# Mutating a minibinder against an ANTAR domain-containing protein

Target, an ANTAR domain-containing protein: MDDRVTELGNLRSDNTHLHETMRSGAVVDHAIAVVVALGQLAPEQAEHILQELARHTGIKLRHVAQLLIEWTRTGRLCADLRTELDRQLAGHTKSPQVGV

Starting minibinder: SIQERRVRHVLRLIERLPRRDRKEEIVSLMDQLEAALALIENRRLRRELIYETGQALRKAMQAEAAAERARALNN

Co-folded model of the target and the binder:
């Protein structure tokens, strides 16, 4: 009985880890697609932007991805993250303001 | 593969979204896409599908913006 409880706990832990790894990677992929849509970027550029967002804000990459996905759902994104996202997108296009 | 076909099916649905209720439909379709992507281990295939997803999403956003401009002109 005790071994059965321990074995069940191990199986659940392994399943949870596998699901979190696959889900975490898919969540980041989802956010990459969002950034591709926003900036008309290659996936590698979009992934780089997400990494820079995480580095600049101190927010973990997966959490940044979740926040961007939530933005597509609610229209809300915190000002710090929105400002940095806009800065990163502008940096990749290198489009100077003409006539402004 | 079956999972690749599932992702491409969702992409077609995103491209054909009606103008009404687009946000809720996009949320549902992107959740389905995320779940299908989680089952694809081939990194090259995932990267290709991510790019196609971004392009489909951009087209849907552009169509929505065009519709909003048309409504503003007709009002």
């Amino acid at each position: 009985m005790d071994d059965r409880v321990t074995e069940l706990g191990n199986l659940r832990s392994d399943n949870t880890h596998l699901h979190e790894t696959m889900r975490s990677g898919a969540v980041v992929d989802h956010a990459i697609a969002v950034v591709v849509a926003l900036g008309q970027l290659a996936p590698e550029q979009a992934e780089h932007i997400l990494q820079e967002l995480a580095r600049h804000t101190g927010i973990k990459l997966r959490h940044v991805a979740q926040l961007l996905i939530e933005w597509t759902r609610t229209g809300r994104l915190c000002a710090d993250l929105r400002t940095e996202l806009d800065r990163q997108l502008a940096g990749h296009t290198k489009s100077p303001q003409v006539g402004v | 593969s079956i999972q690749e076909r599932r992702v491409r099916h969702v992409l077609r649905l995103i491209e054909r979204l009606p103008r009404r209720d687009r946000k809720e439909e996009i949320v549902s379709l992107m959740d389905q896409l995320e779940a299908a992507l989680a089952l694809i281990e081939n990194r090259r295939l995932r990267r290709e599908l991510i790019y196609e997803t971004g392009q489909a999403l951009r087209k849907a956003m552009q169509a929505e913006a065009a519709a909003e401009r048309a409504r503003a002109l007709n009002n």

Every structure and binding outcome here is a prediction from a modeled, scored interface, not a measurement.

## Candidate 1: E34R/L39V

On binder helix 2, E34 lies against target A26 and V27 and hydrogen-bonds to target H30, while L39 grazes target M22. Computed binding goes far down from the starting design, which remains the reference. The candidate has no reliable pose. Reversing the charge at 34 may spoil the bond to the histidine, but the two mutations are not separated.

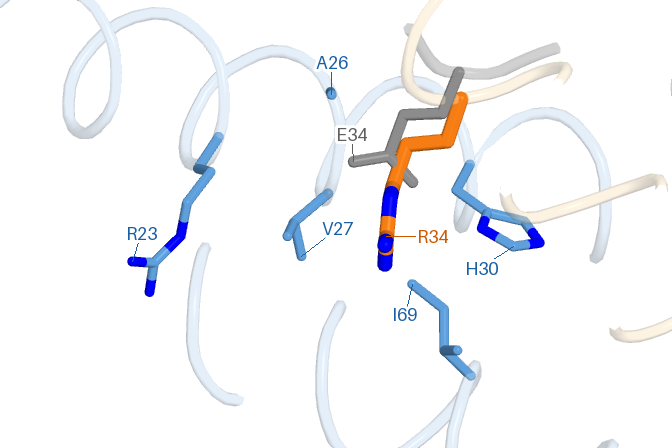
E34R, with the old side chain gray, the new one orange, and target R23, A26, V27, H30 and I69 blue. Each close-up shows one of several predicted models, with close polar atoms joined by dashes; the text counts only contacts that most of the models share.

## Candidate 2: V27N/T53I

V27 on binder helix 2 touches target R73, and T53 on helix 3 touches target A33. The pair is far superior by the score and becomes the reference. N27 keeps its contact and adds a backbone hydrogen bond to R73, while I53 stays against A33. Isoleucine plausibly suits that nonpolar spot better than threonine, though either mutation could supply the gain.

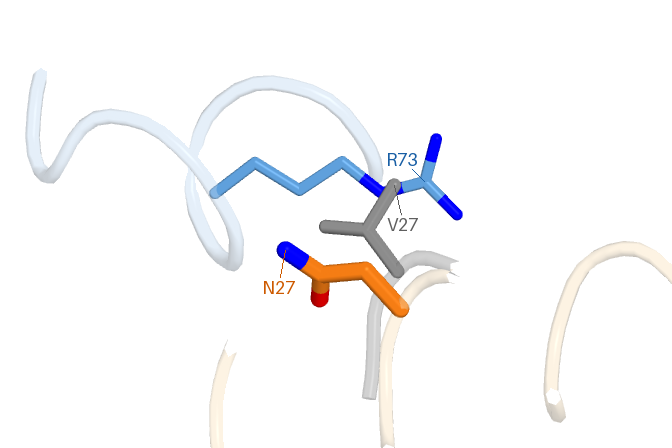
V27N beside target R73.

## Candidate 3: M30H/R46N

Binder M30, on helix 2, rests against target H30, and R46, on helix 3, forms a salt bridge with target D29. The calculation strongly disfavors the pair and gives no dependable pose. Neutral asparagine cannot keep the salt bridge, and histidine is more rigid and polar than methionine, so either could contribute.

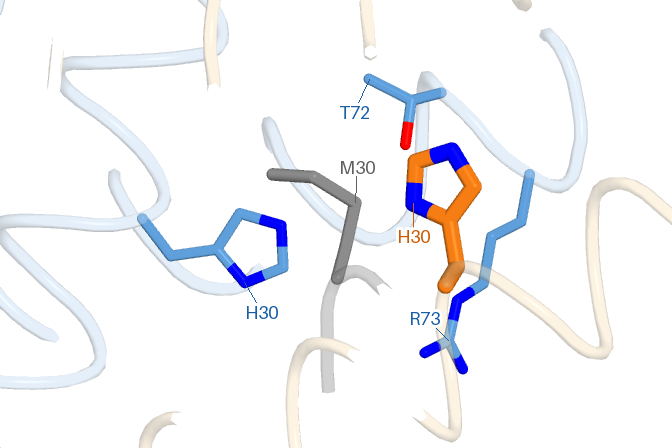
Binder M30H with target H30, T72 and R73.

## Candidate 4: Q55I/L57V

On binder helix 3, Q55 brushes target V36, and L57 sits against target V34 and A37. The predicted effect is strongly negative. The placement is too uncertain to read contacts from, but valine may be too short to cover the leucine's hydrophobic patch.

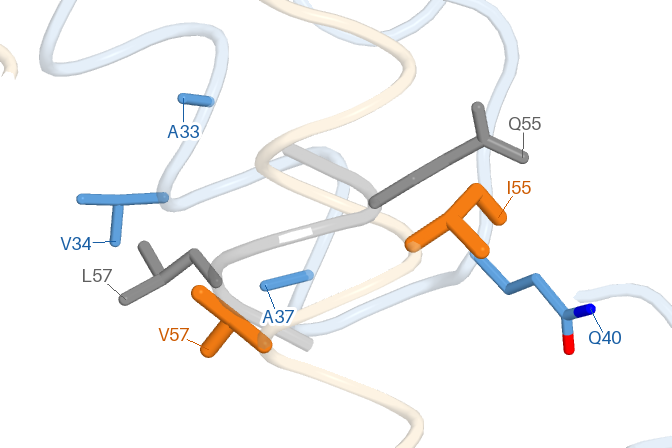
L57V and Q55I with target A33, V34, A37 and Q40.

## Candidate 5: L37P/R58V

L37 on binder helix 2 lightly touches target A26 and D29, and R58 on helix 3 lies against target A37 and Q40. This candidate underperforms badly in silico, with no trustworthy pose. Proline lacks a backbone NH and may disrupt helix 2, while valine may fall short of Q40.

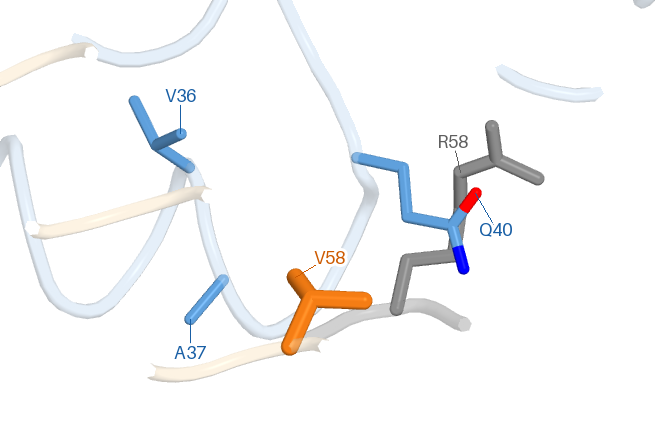
R58V near target V36, A37 and Q40.

## Candidate 6: L11E/R58H

L11 on binder helix 1 has no consistent target contact, and R58 leans on target A37 and Q40. Computed binding goes up, so the reference now carries L11E/V27N/T53I/R58H. H58 keeps both contacts and hydrogen-bonds to Q40 and the A37 backbone, as arginine does in the starting design but not in candidate 2. E11 stays off the interface, and binder N27 loses its backbone bond to target R73. The contacts suggest H58 as the likelier cause, without excluding an indirect effect of E11.

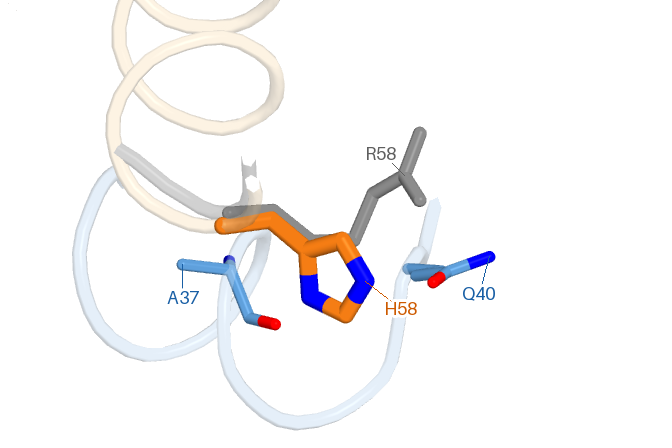
R58H with target A37 and Q40.

## Candidate 7: I50Y/L57V

On binder helix 3, I50 nestles among target D29, I32 and A33, and L57 covers target V34 and A37. The result is far inferior to the new reference by the score. No clear pose emerges. Tyrosine may crowd its site, although L57V also appears in an earlier large loss.

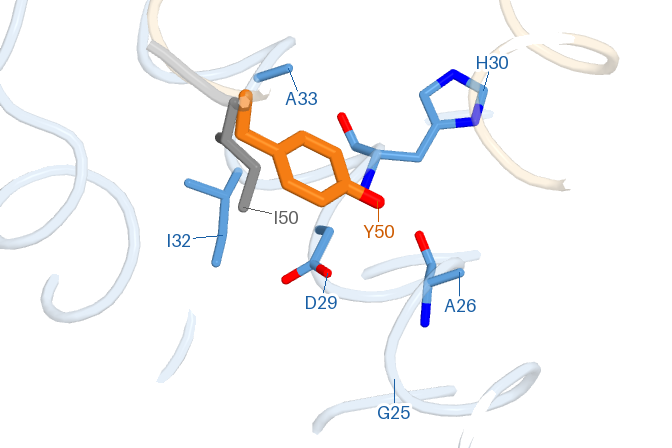
I50Y laid onto the reference pose, near target D29, I32 and A33.

## Candidate 8: A38M/R46A

A38 on binder helix 2 contacts target R23, and R46 pairs with target D29. Computed binding drops sharply. M38 still touches R23, but A46 has no lasting contact and the binder shifts. Binder E34 loses target A26, V27 and its hydrogen bond to H30, while binder M30 gains target V34, I69 and a backbone bond to H30. Extra bulk at 38, the missing salt bridge, or both may drive the move.

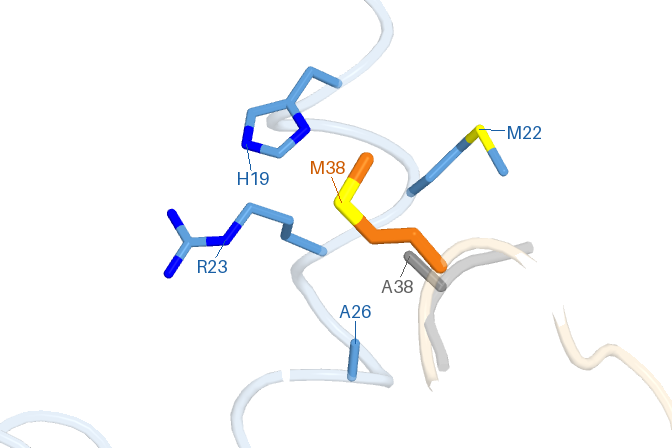
A38M with target H19, M22, R23 and A26.

## Candidate 9: D31W/L57V

D31 on binder helix 2 forms a salt bridge with target R73, and L57 meets target V34 and A37. The pair is heavily disfavored by the calculation. W31 lies against R73 without the charge pairing, and V57 reaches A37 but not V34. Binder N27 gains a hydrogen bond to the target T72 backbone, apparently too little to compensate. The lost V34 contact supports the idea that valine is too short.

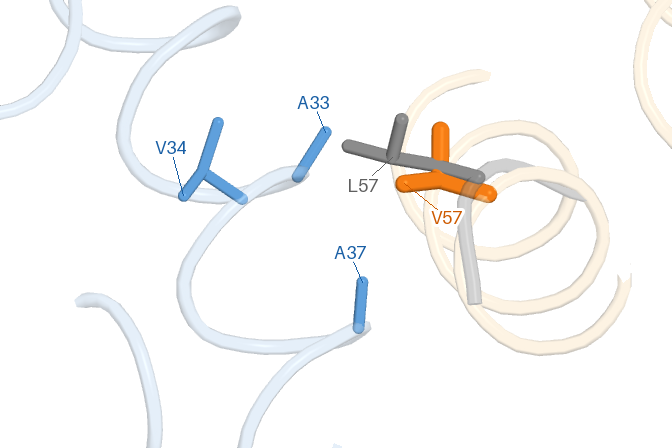
L57V beside target A33, V34 and A37.

## Candidate 10: N27E/E34Y

Binder N27 only skims target T72 and R73 in the reference. E34 contacts target A26, V27 and H30, hydrogen-bonding to the last. The predicted effect is large and negative. Y34 keeps those neighbors but bonds to the V27 backbone instead. E27 touches R73, as does binder K23, which also bonds to its backbone. The glutamate-to-histidine bond may be worth more than these additions, though N27E could share responsibility.

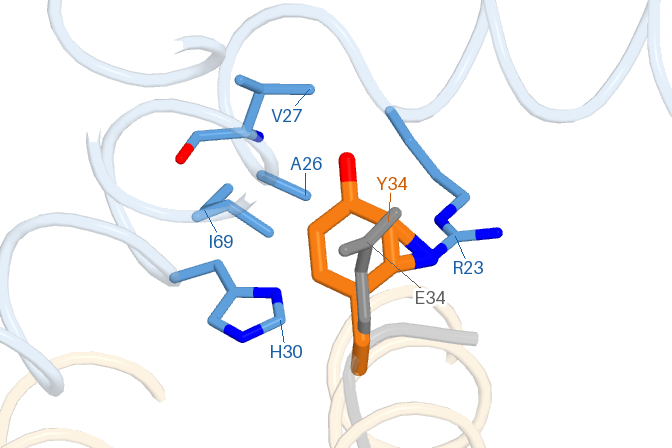
E34Y among target R23, A26, V27, H30 and I69.

## Candidate 11: K23Q/R46M

K23 on binder helix 2 has marginal contact with target T72 and R73, and R46 bridges to target D29. By the score, this candidate is far inferior, and its pose is unresolved. Both mutations remove positive charge, and leaving D29 unpaired seems the likelier cost.

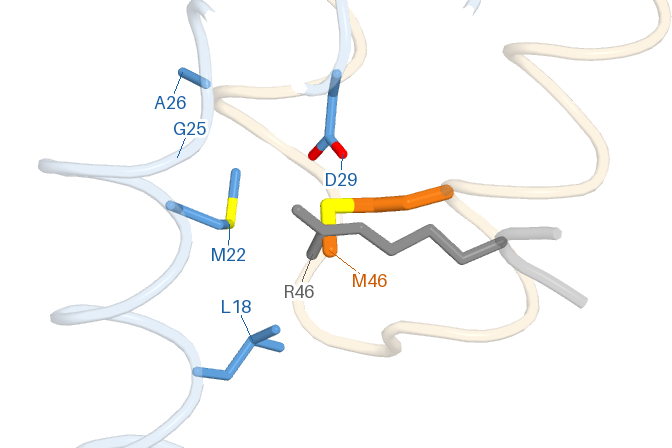
R46M with target L18, M22, G25, A26 and D29.

## Candidate 12: R46K/I50N

Binder R46 pairs with target D29, and I50, a helical turn away, touches target D29, I32 and A33. Computed binding falls steeply, leaving no credible pose. Lysine keeps the charge but has less reach, and asparagine brings an amide to a largely nonpolar site. Either could account for the loss.

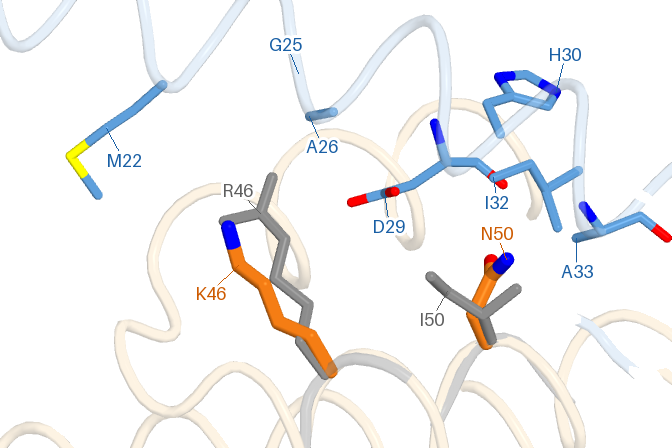
I50N and R46K laid onto the reference pose, near target M22, D29, I32 and A33.

## Candidate 13: M30H/M61W

Binder M30 touches target H30, and M61 on helix 3 touches target A37. The pair underperforms by a wide margin in silico. The new histidine hydrogen-bonds to target H30, and W61 spreads across target A37, L38 and T72. However, binder E34 loses target A26 and V27, and binder L57 loses target V34. The added contacts appear to displace more useful packing.

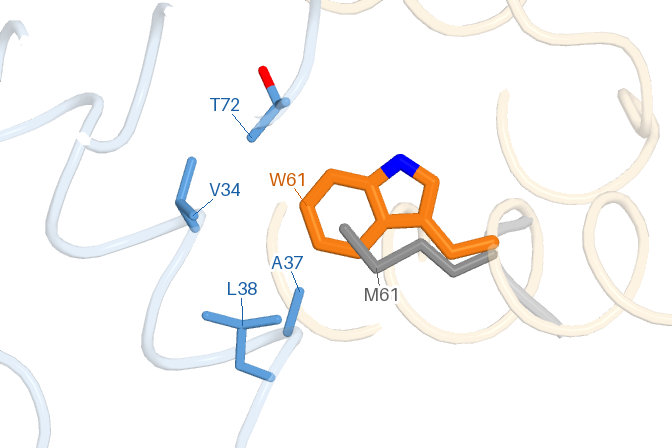
M61W with target V34, A37, L38 and T72, the old binder laid onto the new pose.

## Candidate 14: A38V/R47L

Binder A38 meets target R23, while R47 on helix 3 rests on target P43 and forms a salt bridge with target E47. The calculation disfavors this pair strongly. V38 has no stable contact, and L47 keeps only P43. The binder shifts, with the same losses at E34 and gains at M30 as in candidate 8. Both candidates enlarge residue 38 and remove a salt bridge, so the two explanations remain entangled.

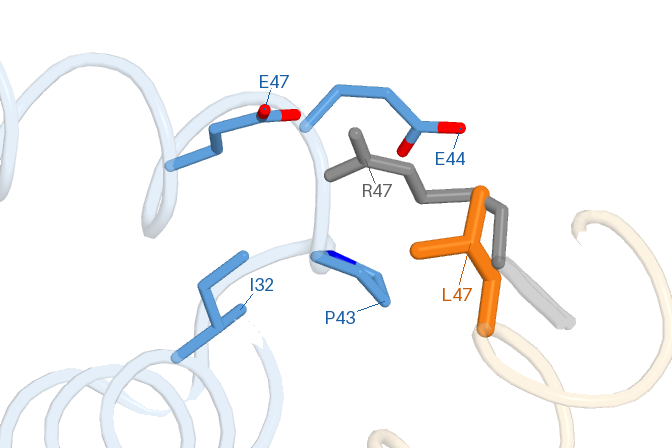
R47L near target I32, P43, E44 and E47.

## Candidate 15: M30S/I50A

Binder M30 lies against target H30, and I50 against target D29, I32 and A33. Computed binding is essentially unchanged, and the reference stands. S30 scarcely reaches H30, and A50 keeps only D29. Neither large side chain seems essential, so earlier losses involving these positions may reflect unsuitable replacements or their partner mutations.

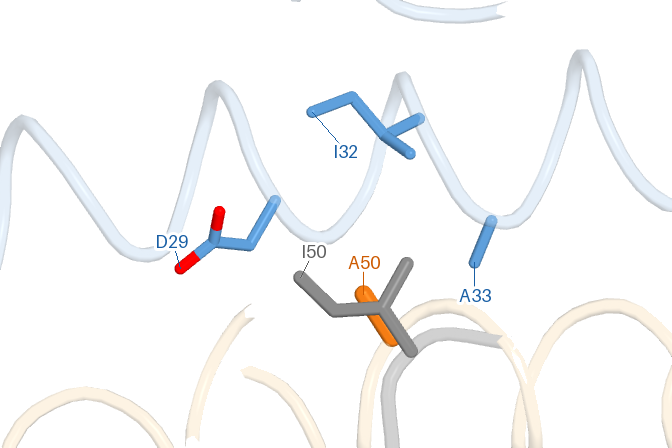
I50A with target D29, I32 and A33.

## Candidate 16: G54W/Q55M

On binder helix 3, G54 just touches target A33, V36 and A37, and Q55 grazes V36. The predicted effect is sharply negative, with no reliable placement. Glycine probably lets the two helices approach closely, leaving no room for tryptophan, although Q55M is not tested alone.

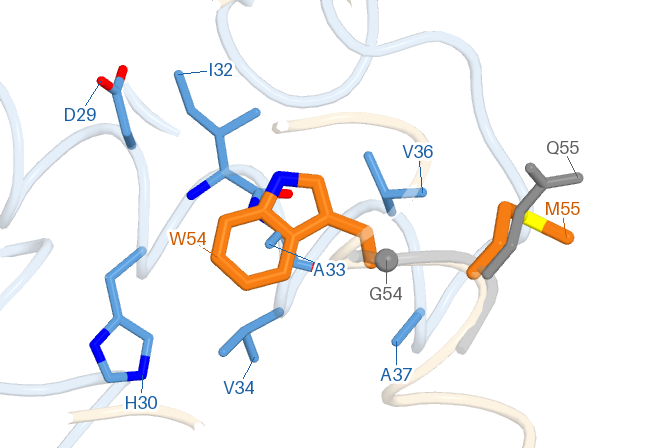
G54W and Q55M laid onto the reference pose, facing target A33, V36 and A37.

## Candidate 17: R46V/L57F

Binder R46 supplies the salt bridge to target D29, and L57 covers target V34 and A37. The candidate is about level by the score and is not carried forward. V46 hardly reaches D29, but binder R43 takes over the salt bridge. F57 keeps both contacts and adds target T72, while contact with target P43 passes from binder R47 to I50. The substitute bridge, the broader phenylalanine contact, or both may explain why losing R46 is tolerated here.

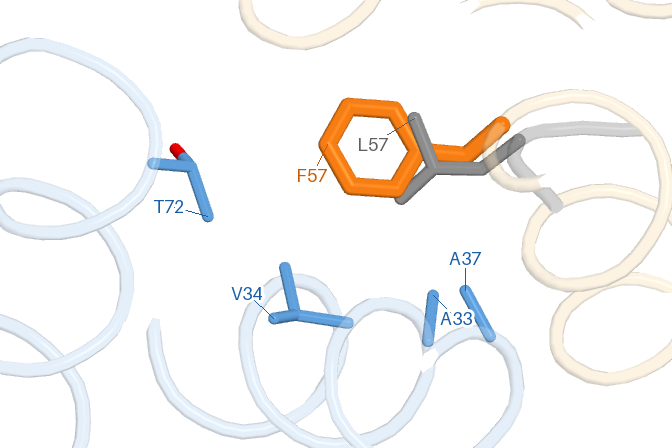
L57F with target A33, V34, A37 and T72.

## Candidate 18: I2E/R6H

I2 and R6 sit on binder helix 1, and neither has a persistent target contact. The predicted effect is about neutral, so the reference is kept. E2 and H6 also stay clear of the target, which probably explains the result.

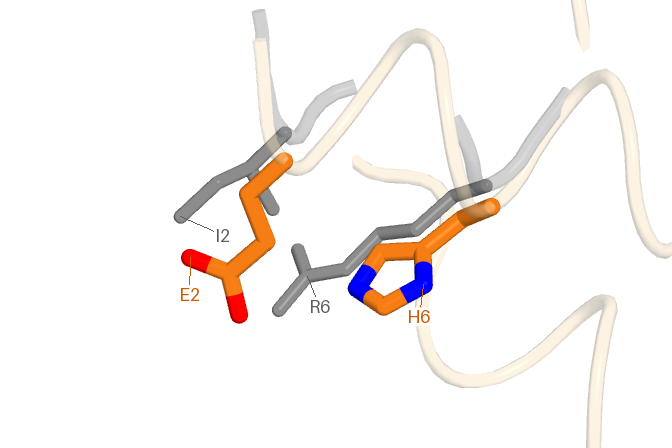
I2E and R6H, with no target residue close enough to draw.

## The final design: L11E/V27N/T53I/R58H

Candidate 6 is the best overall, with a confidently modeled interface and computed binding far above that of the starting design.

Final sequence: SIQERRVRHVERLIERLPRRDRKEEINSLMDQLEAALALIENRRLRRELIYEIGQALHKAMQAEAAAERARALNN

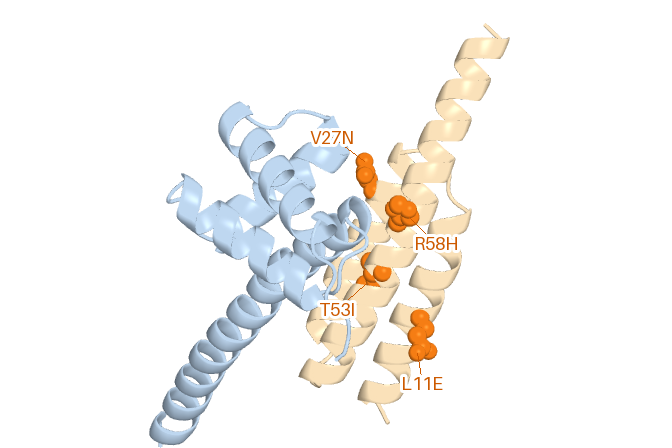
The final complex, with the target pale blue, the binder pale orange, and side chains that differ from the start as orange spheres.

## What this target wants from a binder

The predictions favor an interface built from binder helices 2 and 3, with a nonpolar center and polar edges. Because every mutation comes paired, the preference at any one position is an inference.

In the center, binder I50, Y51, I53, L57 and M61 cover target I32, A33, V34, V36 and A37. Position 57 appears to need a hydrophobic side chain that reaches V34, such as leucine or phenylalanine. Position 54 seems best left as glycine, while 30 and 50 can shrink together at little predicted cost.

At the edges, the calculation favors acidic binder residues at 31 and 34, facing target R73 and H30. It also favors arginines facing the target's acids: binder R47 for E47, and R46 or R43 for D29. Histidine at binder 58 offers hydrogen bonds to target Q40 and the A37 backbone. The largest gain comes from binder N27 and I53 together.

The predictions argue against valine at binder 57, bulk at 38 or 54, histidine at 30, tyrosine or asparagine at 50, proline within helix 2, and removing a salt bridge without a substitute. Extra contacts alone do not raise computed binding, since several candidates gain new ones, lose established ones, and fall far behind.